SdhE from Paracoccaceae is a small assembly factor that helps attach FAD to succinate dehydrogenase. The site considered here spans several of its helices and the short tail at the end of its chain, and the binder is a 123-residue nanobody. Nothing was measured at the bench: all structures are computed, and each effect is judged from the modelled interface.

Target sequence: MDSVFATGVAAAAPEASDRLKRLRLRCWRRGTREMDLILGPYADGPLGELDPDALDEFERLIEAEDQDLYRWVSAQAAPPPDLAPAVLRIRAHLGVG

Starting nanobody: QVQLQESGGGLVQAGSSLRLACAATGSISSMNSVGWYRQAPGKQRGMVAIILKGGIPLYADSVKGRFTISRDNAKNTVYLQMNSLKPEDTATYYCHAATATYTGGSVTINPYWGQGTQVTVSS

Numbering is sequential along each chain, and residues belong to the nanobody unless marked as the target's. At the start, CDR1 hydrogen-bonds to the backbone of target H93, L94 and G95, CDR2 covers target L37, I38, Y70 and L94, and CDR3 reaches target P46, A92, H93 and G95. Each variant is compared with the working design, the best so far.

What happens with L52F and G105D? Predicted affinity falls. L52 in CDR2 rests against target L94, while G105 in CDR3 grazes target E49. The variant cannot be placed reliably, but a ring may crowd the first spot and aspartate may repel the glutamate.

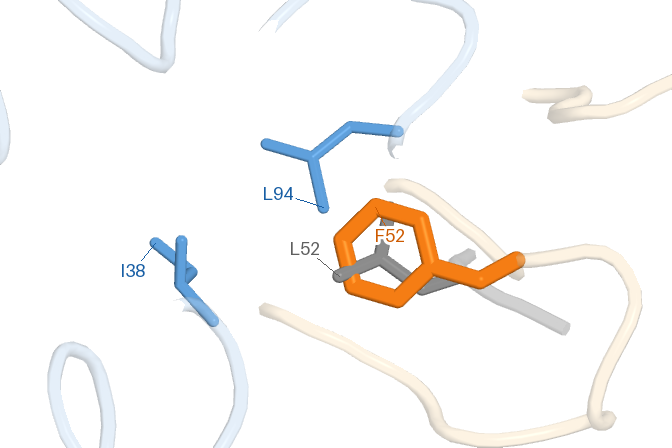
L52F beside target I38 and L94, with the old side chain gray, the new one orange and target residues blue. Here and below, any dashes link polar atoms that lie close in one sampled model; some don't hold up in repeat predictions, and the text doesn't count them.

How do L52T and G105W fare? This variant is expected to be a weaker binder, and its position on the target is uncertain. Threonine offers target L94 less nonpolar surface, and tryptophan adds considerable bulk near target E49. Either could be responsible.

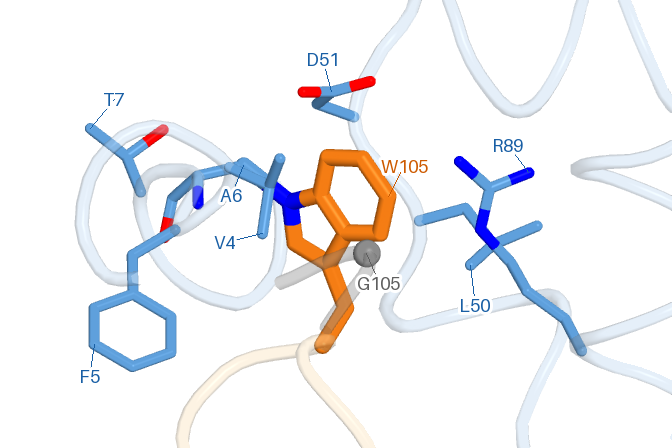
G105W with target F5, L50, D51 and R89.

What about S33L with I56W? The predicted effect is negative. S33 in CDR1 hydrogen-bonds to the backbone of target L94 and G95, and I56 in CDR2 touches target L37. No dependable model emerges, though leucine lacks serine's hydroxyl and tryptophan may need more room than isoleucine.

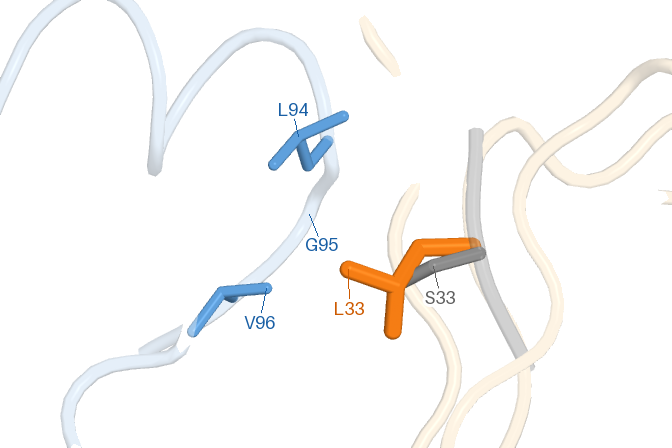
S33L near target L94, G95 and V96, overlaid on the working design's pose.

What do L58E and Y102S do? They are predicted to be harmful. L58 in CDR2 lies against target I38 and Y70, and Y102 in CDR3 against target P46 and H93. The new arrangement is unclear, but a charge and a small hydroxyl seem poor substitutes for these broad packing surfaces.

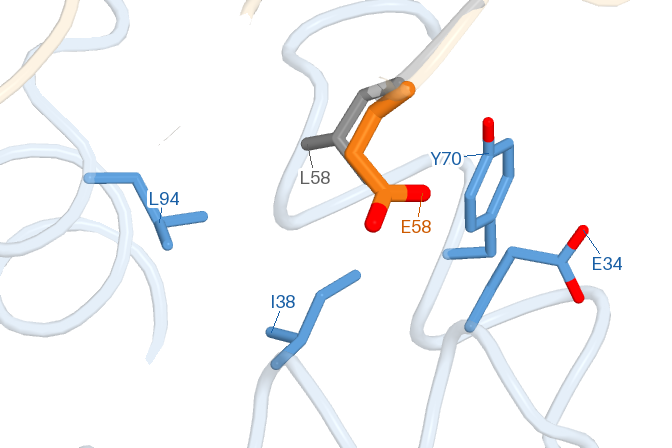
L58E near target E34, I38, Y70 and L94, overlaid on the working design's pose.

How does L52I with G105T compare? Predicted affinity rises sharply, and this becomes the working design. I52 still meets target L94, T105 still only brushes target E49, and S33 loses its hydrogen bond to target L94. Those contacts do not explain the gain. Isoleucine's branching may fit the nonpolar patch better, but neither edit is isolated.

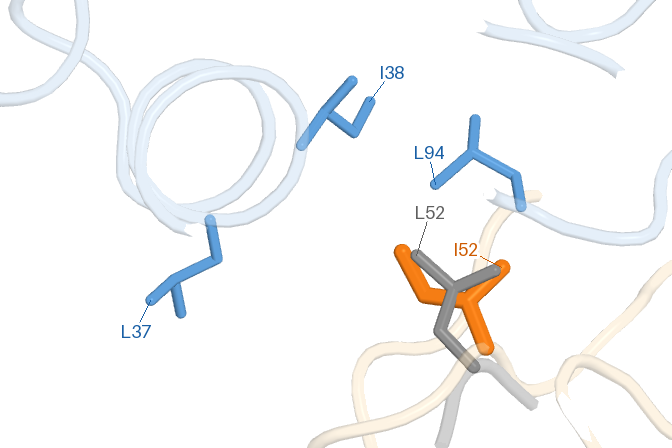
L52I beside target L37, I38 and L94.

What comes of S33M and A98W? The pair is predicted to be very damaging. S33 and CDR3's A98 both sit against target G95, with the serine bonding to its backbone. The model settles on no clear placement, perhaps because small side chains are what let the target's tail come so close.

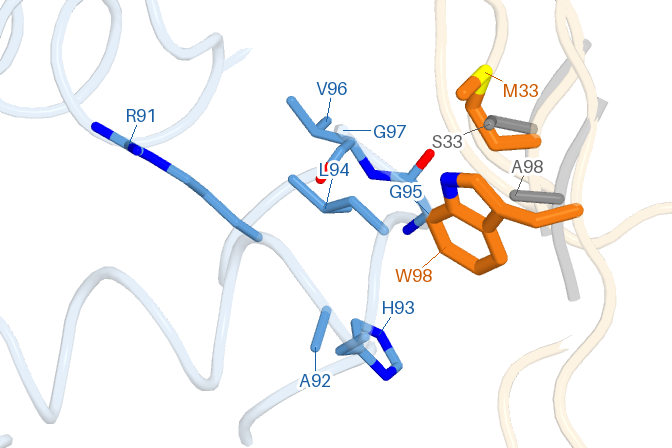
A98W and S33M along target R91 to G97, overlaid on the working design's pose.

What follows from P57N and Y59T in CDR2? Predicted affinity drops. N57 keeps proline's faint contact with target E34 and also skims target Y70. The backbone at 59 keeps its hydrogen bond to target Y70 but loses one to target Q76. That loss, or a looser loop without proline, may outweigh new contacts of I56 with target I38 and L58 with target S74.

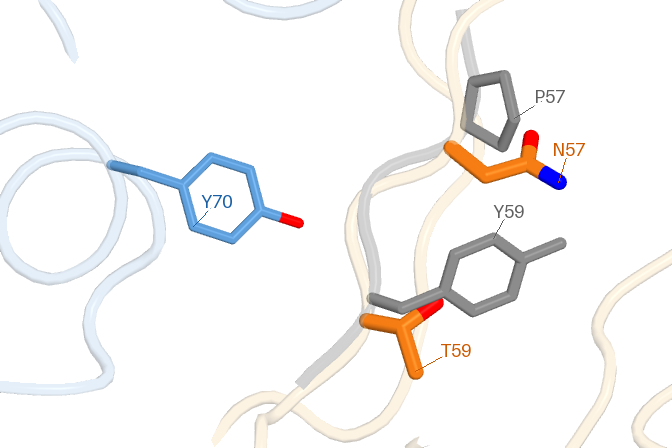
Y59T and P57N beside target Y70.

How do N32V and S33Y turn out? The variant is expected to be a much weaker binder. N32 and S33 hydrogen-bond to the backbone of target H93 and G95, respectively. There is no trustworthy new geometry, but valine's side chain cannot form such a bond, and tyrosine holds its hydroxyl much farther out than serine.

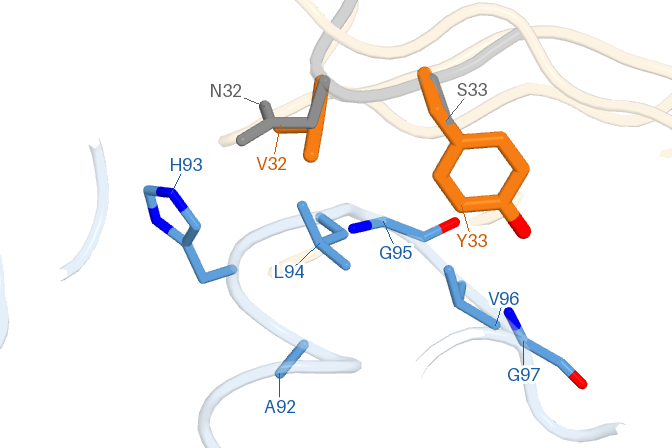
S33Y and N32V along target A92 to G97, overlaid on the working design's pose.

And S33K with Y102R? The predicted effect is strongly negative, with no reliable placement. Lysine may be too long for serine's spot against target G95. Y102 leans against target P46 and now hydrogen-bonds to target H93, a dual role that flexible arginine may struggle to fill.

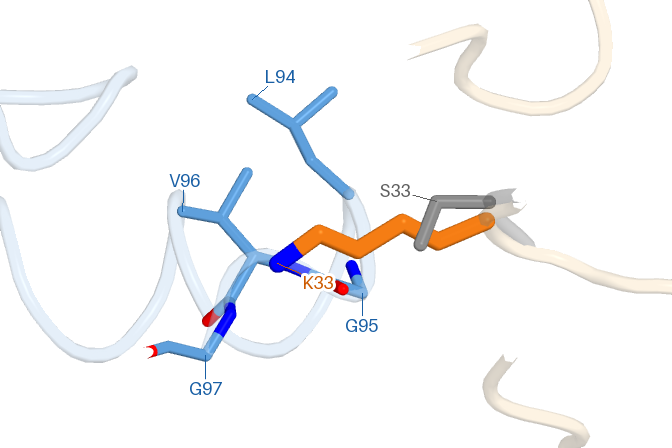
S33K near target L94 to G97, overlaid on the working design's pose.

What do T103Y and T105G bring to CDR3? They are predicted to be advantageous, and both enter the working design. Neither threonine nor tyrosine at 103 makes a lasting contact, and the restored G105 only skims target E49, L50 and R89. Elsewhere, I56 gains target R33 and E34, and V107 gains target H93. The benefit may therefore be indirect, through loop shape.

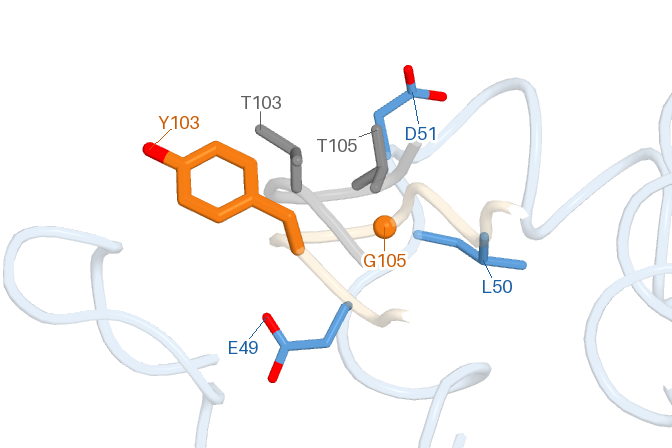
T105G and T103Y near target E49, L50 and D51.

Where do I50V and G105L lead? Predicted affinity falls. Position 50 in CDR2 remains at the fringe of target V96. L105 presses against target E49, while I56 and V107 lose the contacts they just gained. An added contact at the edge may come at the expense of the fit elsewhere.

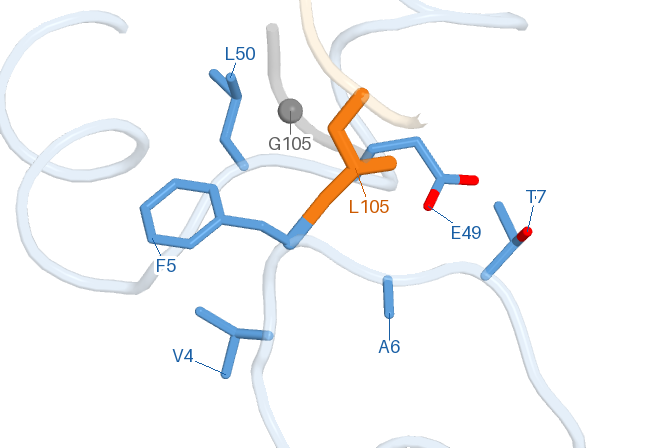
G105L with target V4 to T7, E49 and L50.

What is the effect of A100R and I109Y in CDR3? They are predicted to be very harmful. A100 lies just within reach of target A92 and H93, and I109 nestles against target A92, G95 and V96. The resulting complex is uncertain, but two larger side chains could crowd this stretch.

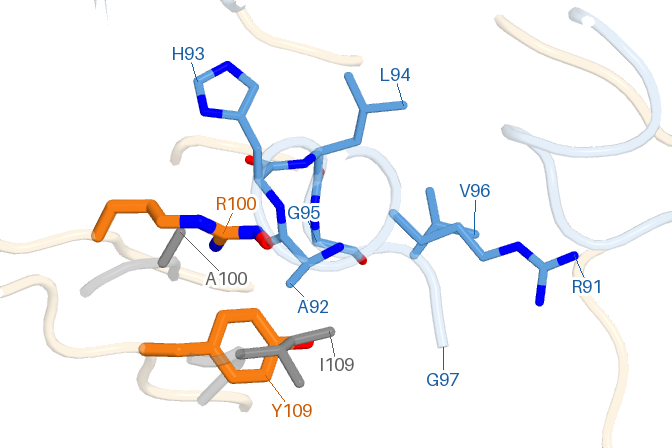
I109Y and A100R along target R91 to G97.

How about I56M with Y102V? Predicted affinity falls steeply, and the nanobody finds no convincing position. I56 fits against target R33, E34 and L37, where methionine would be more flexible. Valine at 102 cannot reproduce tyrosine's hydrogen bond to target H93 and may fall short of target P46.

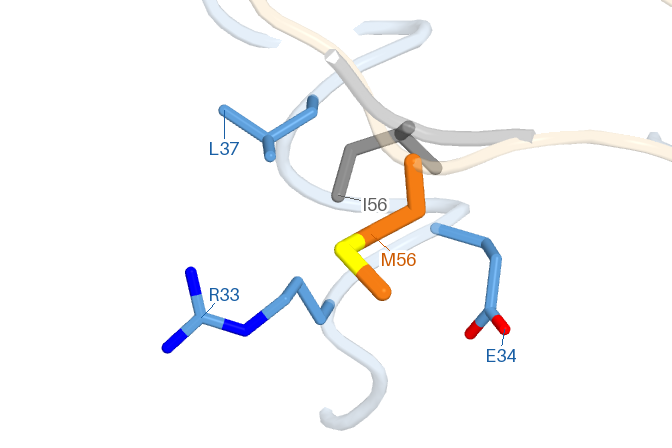
I56M near target R33, E34 and L37, overlaid on the working design's pose.

What changes with I52L and I109E? This is expected to be a weaker binder. L52 keeps the contact with target L94, while E109 keeps target A92 and G95 but loses V96. A carboxylate probably suits that nonpolar surface poorly, although the return to leucine may also contribute.

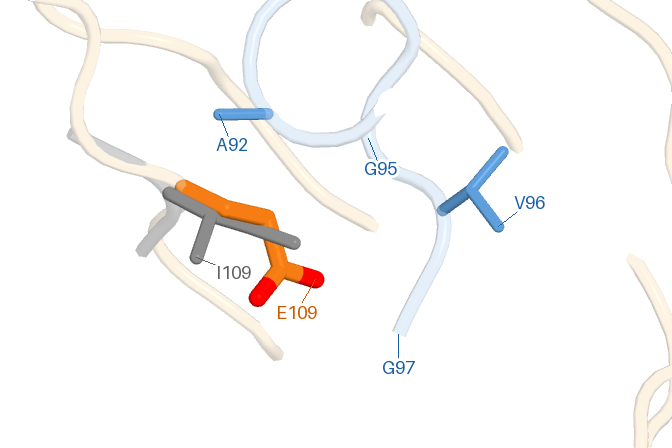
I109E beside target A92, G95, V96 and G97.

What do I56F and Y102K produce? The predicted effect is negative. F56 retains target R33, E34 and L37, but K102 holds neither target P46 nor H93. S33 loses its packing with target G95, K64 with target Y70, and V107 with target H93. These losses apparently outweigh a new backbone hydrogen bond from M47 to target A75 and a salt bridge from K64 to target E34.

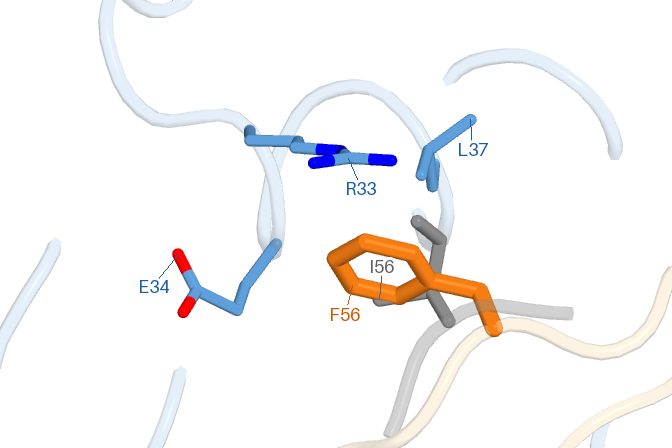
I56F beside target R33, E34 and L37.

What does I109M do? It is predicted to be helpful and joins the working design. Methionine keeps isoleucine's contacts with target A92, G95 and V96 and also reaches target G97. V107 picks up target P46, though K64 leaves target Y70. This lone edit earns the credit, plausibly because a long, flexible, nonpolar side chain can follow the target's tail.

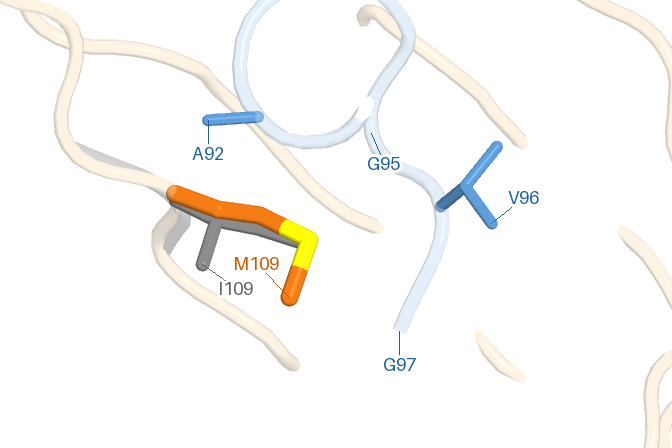
I109M beside target A92, G95, V96 and G97.

How do I56E and G105S play out? Predicted affinity drops sharply, leaving the binding geometry unresolved. I56 sits against target E34 and L37, so glutamate would face both a like charge and a nonpolar neighbor. Serine could also restrict the loop where G105 passes target P46, E49, L50 and R89.

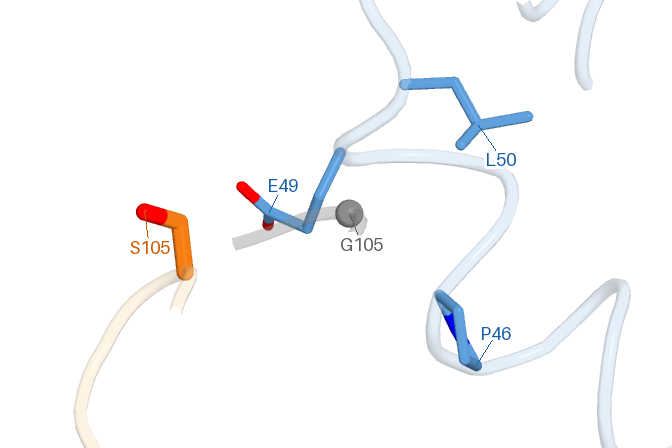
G105S near target P46, E49 and L50, overlaid on the working design's pose.

What results from N32F and I52L? The pair is predicted to be highly damaging, and no firm placement emerges. Phenylalanine's ring cannot replace the hydrogen bond from N32 to target H93. I52 by now touches both target I38 and L94, which leucine may bridge less well.

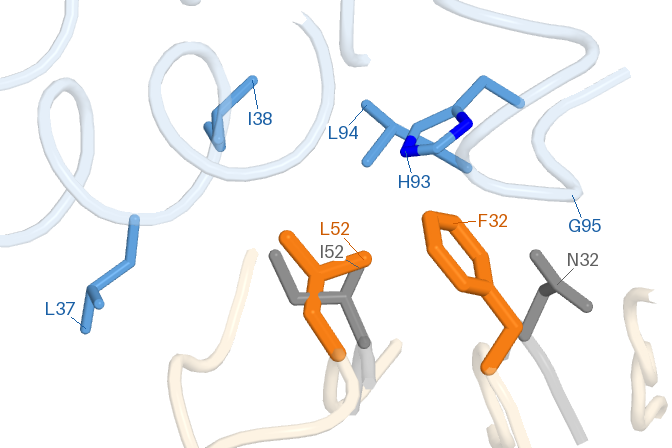
N32F and I52L with target L37, I38, H93, L94 and G95.

What about N32K with Y102M? The variant is expected to be a far weaker binder. K32 merely brushes target H93, L94 and G95, and M102 has no stable partner, so both hydrogen bonds to target H93 disappear. The nanobody shifts, separating I52 from target L94, I56 from target E34 and Y59 from target Q76. This suggests that the hold on target H93 helps position the whole interface.

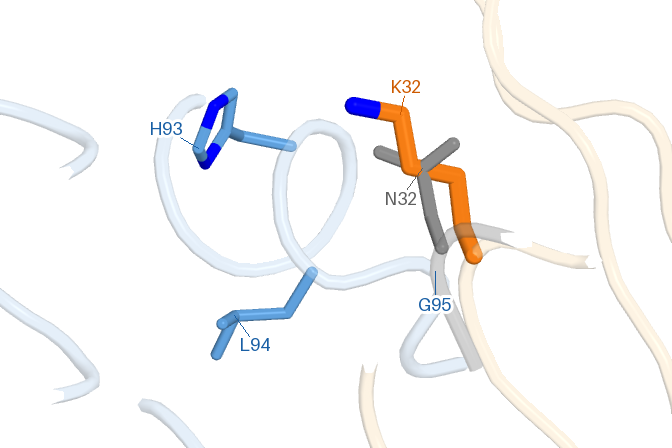
N32K beside target H93, L94 and G95.

The best design overall carries L52I, T103Y and I109M. Its interface is modelled with confidence, and its predicted affinity is far above that of the start.

Final nanobody: QVQLQESGGGLVQAGSSLRLACAATGSISSMNSVGWYRQAPGKQRGMVAIIIKGGIPLYADSVKGRFTISRDNAKNTVYLQMNSLKPEDTATYYCHAATATYYGGSVTMNPYWGQGTQVTVSS

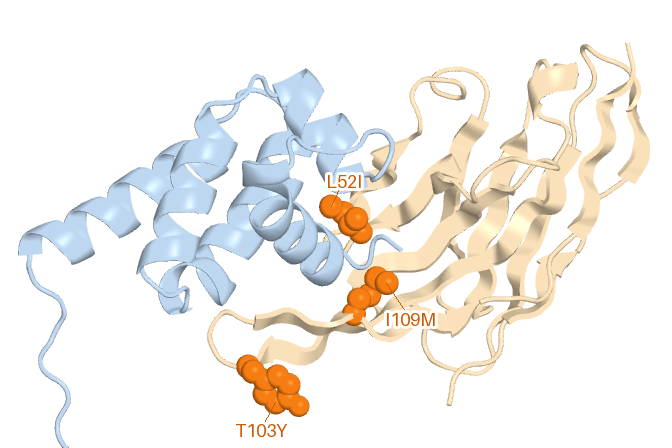
The whole final complex, with the target pale blue, the nanobody pale orange and side chains that differ from the start as orange spheres.

The predictions favor a binder that holds the target's last helix and tail closely. That means short polar side chains, N32 and S33, to bond with the backbone of target H93 and G95, a small A98, and a flexible nonpolar M109 along target A92 to G97. Y102 supplies a ring against target P46 and a hydrogen bond to target H93, with V107 packing alongside.

In CDR2, the favored residues are the aliphatic I52, I56 and L58, covering target L37, I38, Y70 and L94. The backbone of Y59 bonds to target Y70 and Q76. In the framework, Y37 bonds to target G97 and D61 pairs with target R71, though neither was varied.

The predictions argue against bulk at 32, 33, 98 and 100, acidic residues at 56, 58 and 109, and replacing Y102. Position 105 appears best kept small and uncharged. Only I109M was tested alone, so the other preferences are inferences from paired edits.